Student: The binder, a minibinder, covers a largely hydrophobic surface of strands on a cupin domain-containing protein, along with neighbouring loops.

The target sequence is MELLTPSARQLSAYGSSGAELLRAALVQEPQDGFAVDVVRLAARGSIGRHPTPPWQPFLIVSGRSWVSGPSGDRRPLRAGEAAPWAPGEDHASETDEGLTAVVVQCRARSLSDVEVP

The starting binder is DIFEFPEKEKGELKEDDKKFIIEIFSELIPLIEERGFKGSKEILKILKRIKEIQEDALKNGKTVEFDYN

The two are predicted to dock like this:
Amino acid sequence: MELLTPSARQLSAYGSSGAELLRAALVQEPQDGFAVDVVRLAARGSIGRHPTPPWQPFLIVSGRSWVSGPSGDRRPLRAGEAAPWAPGEDHASETDEGLTAVVVQCRARSLSDVEVP
Amino acid sequence: DIFEFPEKEKGELKEDDKKFIIEIFSELIPLIEERGFKGSKEILKILKRIKEIQEDALKNGKTVEFDYN
């Protein structure tokens, strides 16, 4: 079990701008590890283009995101919606007025391998 | 990739950060339940578990730990 980060950090990778990341959970297991983060994008903020890990739901809580996959076609996402990226796909996110989202990243192909007592 | 941020983390989440996470998860869970999409049930399990863990940590002021098995 790992201690959680004490404060939010700026996400500077991939040319991202105005992006804060607060890690809510981190489980570092070789096969079934995962991370869950709360992401906030300021107005005109973005998460730069990067490849998708094996499974990475990007879940909008509030605000609106423009997301784009390998084709570059932009799609809007609203609260309660998730980006549909497949493993390895390049993708990016941006917002006009800001957003809050939750990102789940999994080493395993599916969360179904995680048992809950 | 988000996993590329610090692999080892130190310290504990502040009380305000735990409260914020709980608030955000409390808002998100019903939104996902309402819409329903492929994989949403698995996501809900993990979000609800994390919320419970953060709520327990807030009440006890302790480091959050996850245990497999």

How do they meet?

Tutor: Two binder helices lie across the strands, while loops at either end touch the surrounding surface. All structures and outcomes here are computed, with each verdict resting on a prediction rather than an experiment. Each candidate is built from, and compared with, the best design so far.

Student: With isoleucine in place of Phe3, leucine in place of Pro6, and tyrosine in place of both Glu9 and Ile46, does the binder hold on as well?

Tutor: No, its predicted hold is far weaker. Originally, binder Phe3 and Ile46 both rest against target Phe34. The candidate cannot be placed reliably, so contacts cannot identify the culprit.

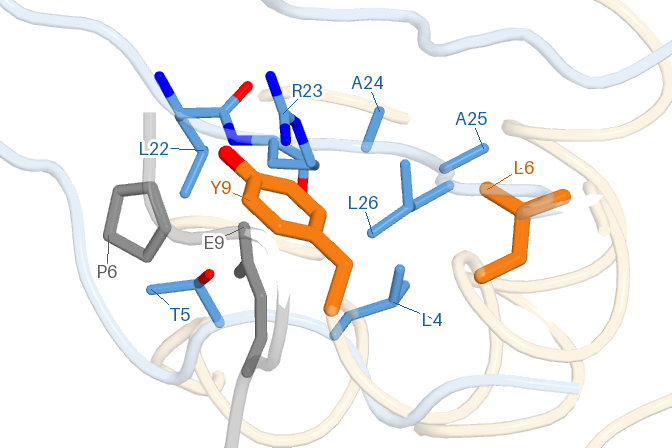
Tyrosine in place of Glu9 and leucine in place of Pro6, overlaid on the earlier pose, with old side chains gray, new ones orange and target residues, including Leu4 and Arg23, blue. The close-ups each come from a single predicted structure, whose polar contacts are dashed; the text counts only contacts that most of the models share.

Student: How would you classify glutamate in place of both Asp1 and Asp67, alanine in place of Leu13 and threonine in place of Ile50?

Tutor: Neutral for predicted affinity. Binder Ala13 gains a backbone hydrogen bond with target Thr5, while binder Thr50 trades target Val36 for Ala24. Gains and losses may balance, and the starting design stays.

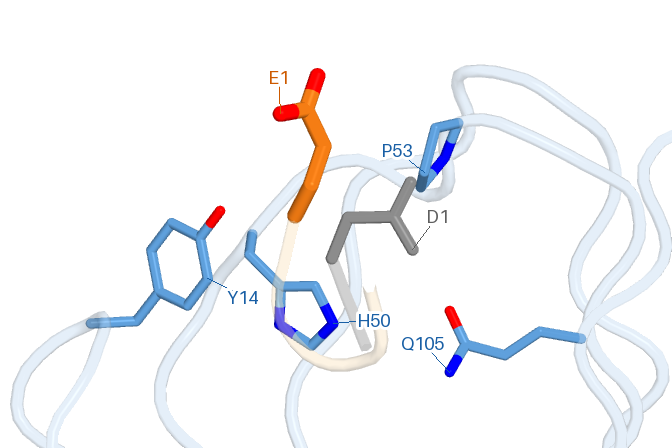
Glutamate in place of Asp1, with target Tyr14, His50 and Gln105.

Student: Is the hold reduced by isoleucine in place of Phe3, arginine in place of Lys10, lysine in place of Leu28 and phenylalanine in place of Tyr68?

Tutor: Yes, the predicted hold falls sharply, and no dependable arrangement emerges. Binder Leu28 normally nestles against target Leu59, Val61 and Val102. Burying a charge there could be costly, though the other substitutions may contribute.

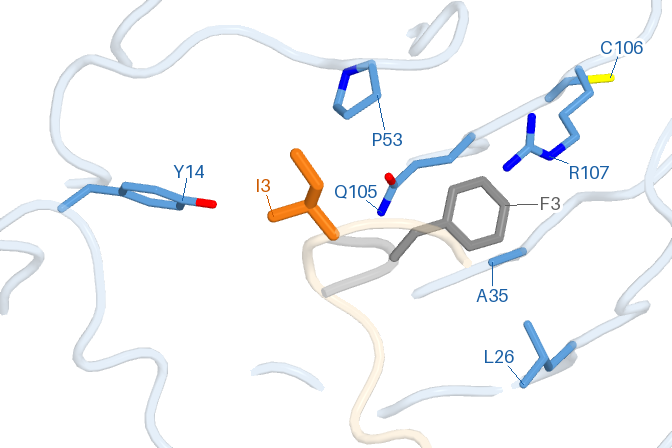
Isoleucine in place of Phe3, with target Ala35, Gln105 and Arg107.

Student: Does tyrosine in place of Phe3 make the binder stick better?

Tutor: No, predicted binding stays roughly level. The new ring loses the snug fit around target Phe34 and Ala35, while binder Phe5 gains contact with target Arg9, perhaps compensating. The substitution is not kept.

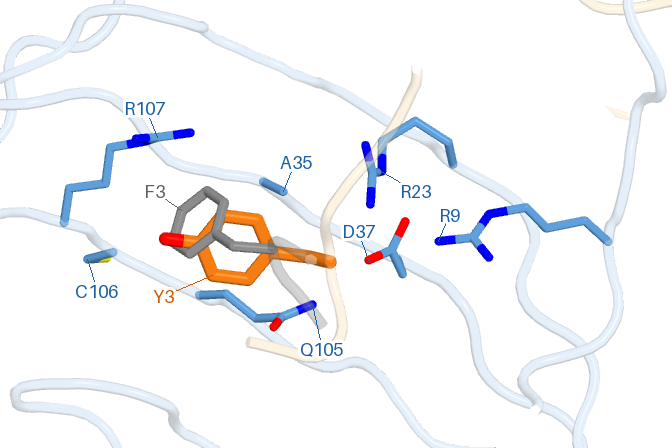
Tyrosine in place of Phe3, with target Arg9, Arg23 and Gln105.

Student: How does the candidate with tryptophan in place of Phe66 bind?

Tutor: More tightly, by prediction, so it becomes the best design so far. This loop position exchanges contact with target Ala25 for Arg23 and Leu26, adding a backbone hydrogen bond with the latter. The broader ring plausibly anchors the loop better, although the binder also shifts and loses some contacts near its N terminus.

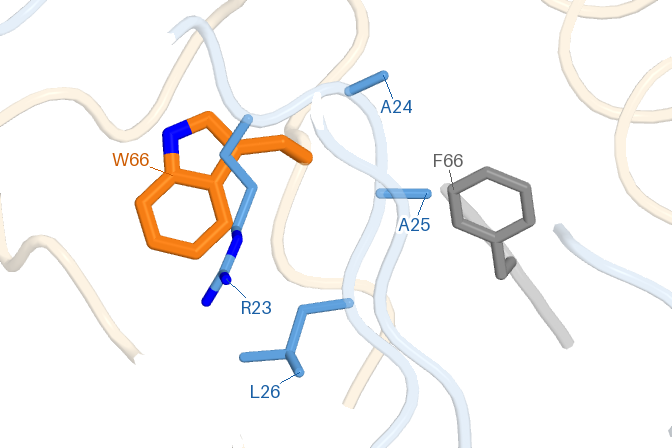
Tryptophan in place of Phe66, with target Arg23 through Leu26 and the old binder overlaid on the new pose.

Student: Up, down or flat: binding with arginine in place of Phe5, glutamate in place of Lys14, methionine in place of Ile21 and threonine in place of Ile24?

Tutor: Down, in the prediction. The binder shifts, and its Arg5 sits near target Arg9 and Arg23, suggesting repulsion. In the first helix, the smaller Thr24 loses contact with target Thr100, which may also matter.

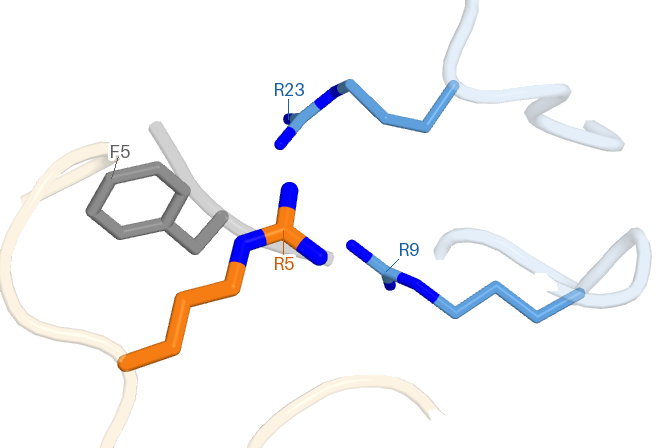
Arginine in place of Phe5, with target Arg9 and Arg23 and the old binder overlaid on the new pose.

Student: Does it hold as well with glutamine in place of Lys8, leucine in place of both Ile32 and Lys45, and valine in place of Ile53?

Tutor: Yes, about as well, as modelled. Binder Leu32 preserves the contact with target Leu59, and neither replaced lysine has a steady partner to lose. None of these substitutions carries forward.

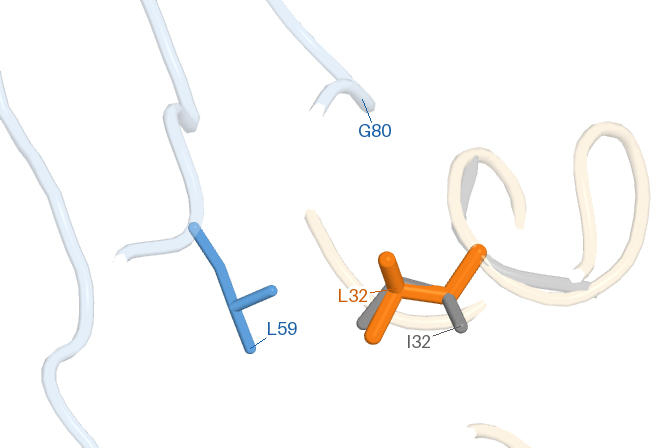
Leucine in place of Ile32, with target Leu59 and Gly80.

Student: Is asparagine in place of Ile32 affinity-enhancing, affinity-reducing or neutral?

Tutor: Predicted to be neutral, and not kept. The polar side chain only grazes target Leu59, which isoleucine sits firmly against. That particular hydrophobic contact therefore seems dispensable.

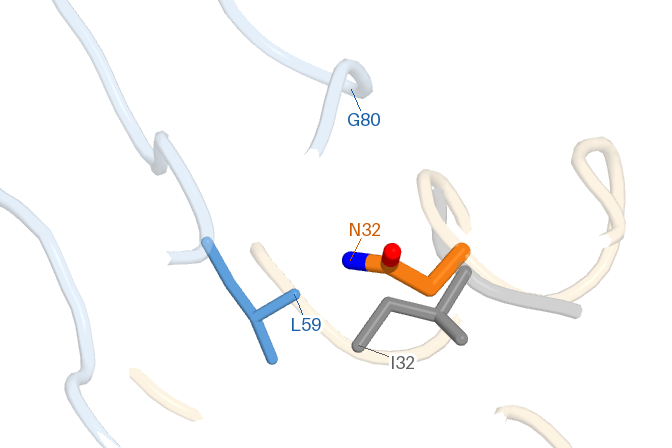
Asparagine in place of Ile32, with target Leu59 and Gly80.

Student: Do histidine in place of Phe3, leucine in place of Pro6, proline in place of Phe20 and methionine in place of Glu27 loosen the hold?

Tutor: Yes, the computed hold is greatly reduced. The binder shifts, its His3 finds no steady partner, and its Pro20 loses target Pro6 and Val38. Proline may also distort the first helix, since it lacks a backbone hydrogen bond donor.

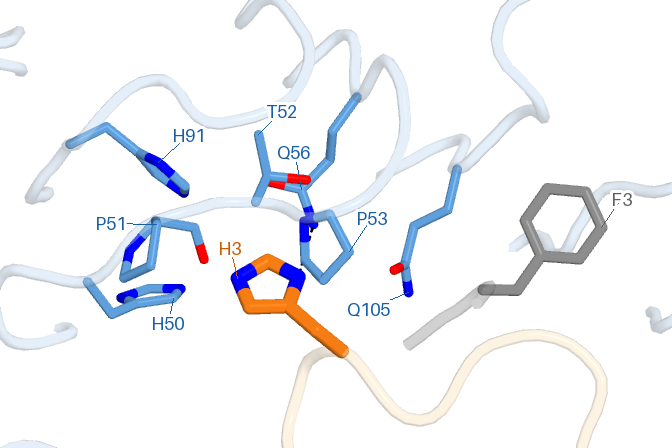
Histidine in place of Phe3, with target His50, Pro53 and Gln105 and the old binder overlaid on the new pose.

Student: Does it stick better with proline in place of Glu4, leucine in place of Phe5, serine in place of Pro6 and glutamate in place of Phe20?

Tutor: No, predicted binding worsens. Binder Pro4 loses glutamate's hydrogen bonds, including those to target Tyr14, His50 and Gln56, and the pose changes. Binder Glu20 forms a salt bridge with target Arg40, apparently too little to offset the combined losses.

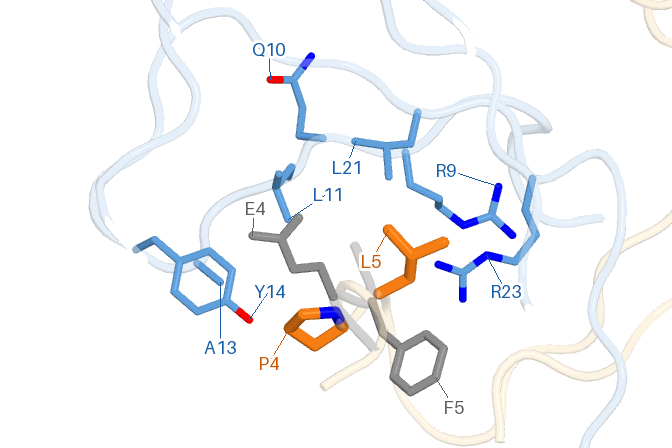
Leucine in place of Phe5 and proline in place of Glu4, with target Arg9 and Tyr14 and the old binder overlaid on the new pose.

Student: Describe binding with isoleucine in place of Glu4, glutamate in place of Asp16, histidine in place of Phe20 and valine in place of Phe25.

Tutor: It is predicted to be far weaker. The first helix loosens at several points: its Glu16 loses target Leu4 and Thr5, its His20 merely brushes the surface, and its Val25 falls short of target Val102. Binder Ile4 also gives up side-chain hydrogen bonds, so the blame may be shared.

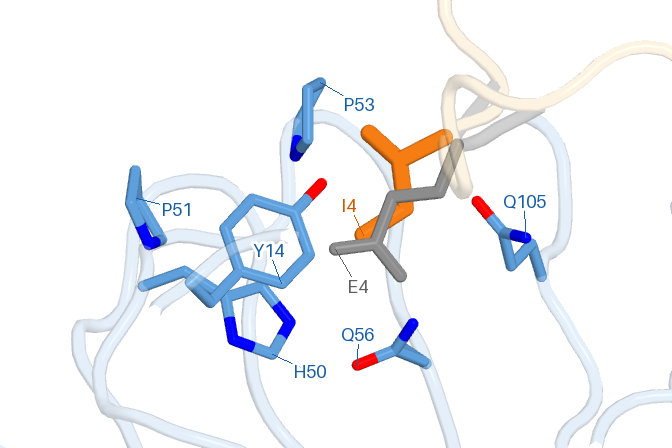
Isoleucine in place of Glu4, with target Tyr14, His50 and Gln56.

Student: Up, down or flat with arginine in place of Ile2, tyrosine in place of Phe3, asparagine in place of Pro6 and proline in place of Glu7?

Tutor: Predicted binding goes up, and all four join Trp66 in the best design so far. Binder Tyr3 keeps most of the ring's packing and adds hydrogen bonds to the backbone of target Gly33 and Phe34. Binder Asn6 hydrogen-bonds to target Arg23, and binder Pro7 leans on target Arg9 and Arg23. Tyrosine alone is neutral in the starting design, so any benefit from it seems to depend on context.

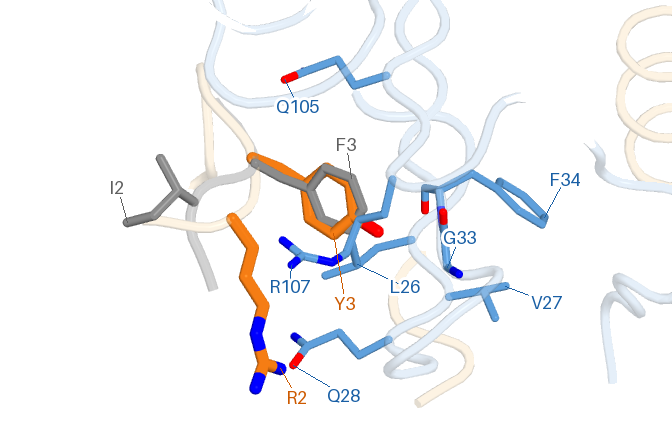
Tyrosine in place of Phe3 and arginine in place of Ile2, with target Gly33, Phe34 and Arg107.

Student: With glutamine in place of Leu47, does it still hold as well?

Tutor: No, the expected hold is far weaker, with no trustworthy placement. This second-helix leucine only skims target Val36 and Val102, so contacts do not explain such a drop. It may support the binder's own hydrophobic core.

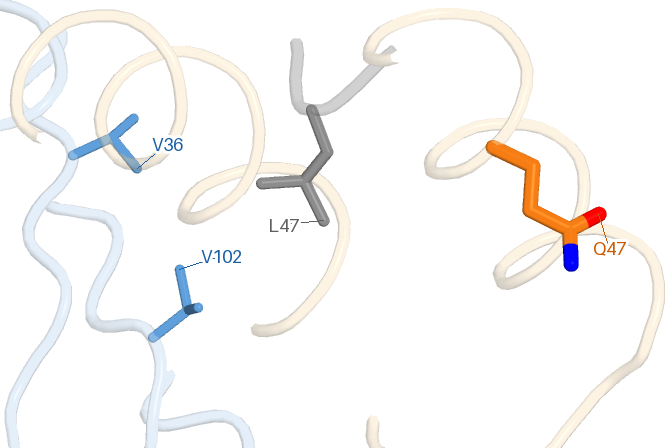
Glutamine in place of Leu47, overlaid on the earlier pose, with target Val36 and Val102.

Student: How would you classify aspartate in place of Tyr68?

Tutor: Affinity-reducing, by prediction. The tyrosine lies against target Ala25, Val27, Val116 and Pro117, a nonpolar patch where aspartate makes no lasting contact. Binder positions 66 and 68 both lose their backbone hydrogen bonds with target Leu26, suggesting that the ring steadies this loop.

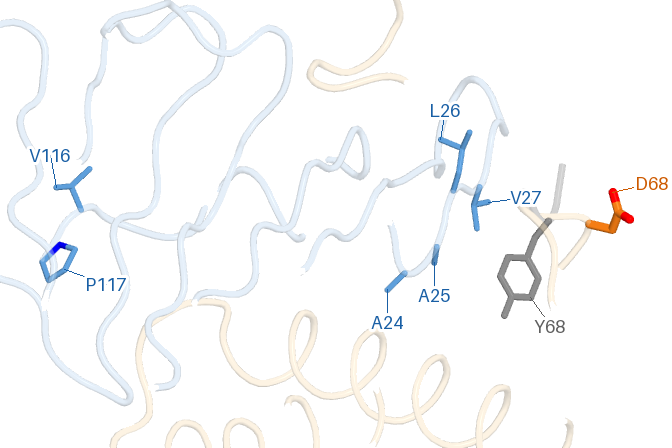
Aspartate in place of Tyr68, with target Ala25, Val27, Val116 and Pro117.

Student: Is the hold reduced by glutamine in place of Glu4, arginine in place of Leu13, aspartate in place of Glu27 and alanine in place of Leu31?

Tutor: Yes, the modelled hold is reduced. Binder Gln4 and Arg13 add hydrogen bonds, but the shortened side chains at 27 and 31 withdraw from target Val61 and Ala79, and binder Trp66 loses target Leu26. Extra polar contacts apparently do not repay those losses.

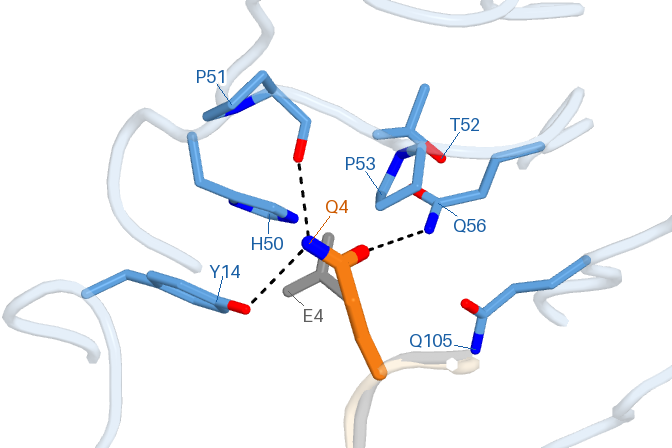
Glutamine in place of Glu4, with target Tyr14, Pro51 and Gln56.

Student: Does it stick better with isoleucine in place of Glu4, leucine in place of both Asn6 and Phe20, and proline in place of Tyr68?

Tutor: No, predicted binding is much worse. Binder Leu20 cannot reproduce the ring's contacts with target Pro6, Val38 and Arg40, while binder Pro68 retains only target Val27. Hydrogen bonds to target Tyr14 and Arg23 also vanish, leaving several plausible causes.

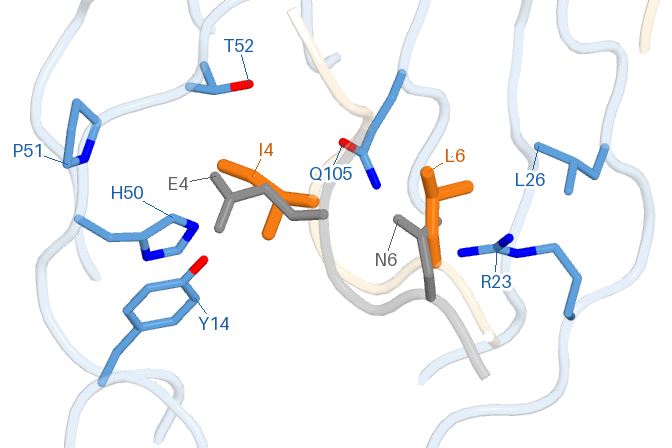
Isoleucine in place of Glu4 and leucine in place of Asn6, with target Tyr14, Arg23 and Leu26.

Student: How does it bind with histidine in place of Asp16, tryptophan in place of Glu23, tyrosine in place of Ile43 and leucine in place of Asn69?

Tutor: Far more weakly, as computed. In the second helix, position 43 keeps target Pro57 but exchanges target Trp55 and Val104 for Leu111, and the binder moves. Tyrosine may be too bulky there, though its effect is not isolated.

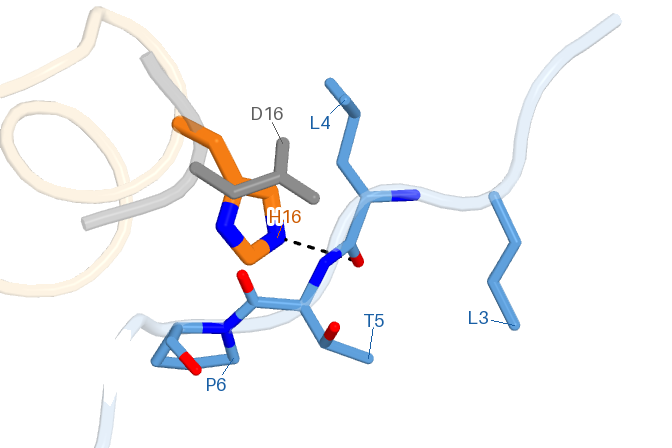
Histidine in place of Asp16, with target Leu4, Thr5 and Pro6.

Student: Up, down or flat with leucine in place of Phe5, alanine in place of Leu28, methionine in place of Ile46 and valine in place of Tyr68?

Tutor: Steeply down for predicted binding. As the binder shifts, its Leu5 loses target Leu11, Tyr14 and Leu21, its Ala28 keeps only target Val61, and its Val68 disengages. Shrinking three separate anchors probably outweighs the new contacts of binder Met46.

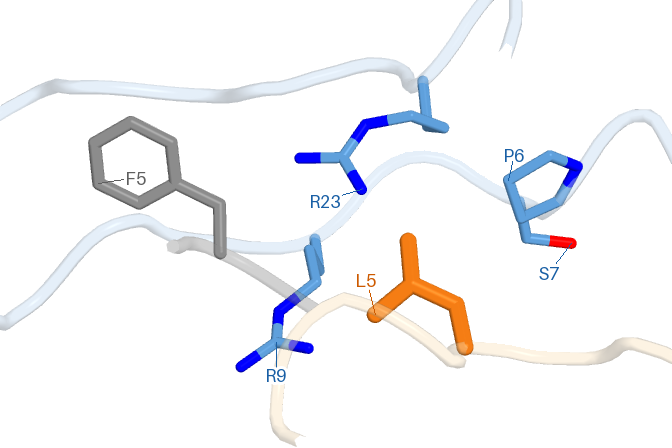
Leucine in place of Phe5, with target Arg9 and Arg23 and the old binder overlaid on the new pose.

Student: Which design is best overall?

Tutor: The one carrying Arg2, Tyr3, Asn6, Pro7 and Trp66. It is predicted to bind far better than the start, with a confidently modelled interface.

Its sequence is DRYEFNPKEKGELKEDDKKFIIEIFSELIPLIEERGFKGSKEILKILKRIKEIQEDALKNGKTVEWDYN

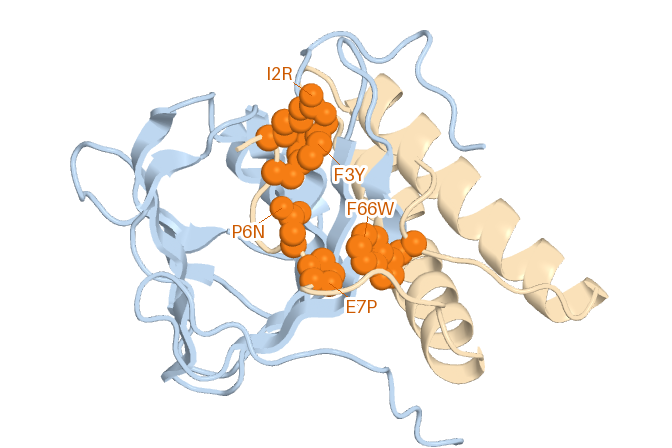
The whole final complex, with the target pale blue, the binder pale orange and side chains that differ from the start as orange spheres.

Student: So what does this target want from a binder?

Tutor: The predictions favor a hydrophobic helical face with both end loops anchored. On the binder's helices, that means a ring at Phe20 and aliphatic side chains at Ile24, Leu28 and Ile43, covering target Val38, Pro57, Leu59, Val61 and Val102. Binder Leu47 seems important despite its light contact, whereas position 32 tolerates change.

In the binder's loops, they favor aromatic residues at 3, 5, 66 and 68, hydrogen-bonding side chains at 4 and 6, and backbone pairing with target Leu26. Of these loop preferences, Trp66 and Tyr68 have the clearest support, from single substitutions.

They argue against glutamine at binder position 47 and aspartate at 68. More tentatively, since these substitutions come in groups, they disfavor shrinking the anchors, putting proline in the first helix, burying a charge at 28, or adding a positive charge beside target Arg9 and Arg23.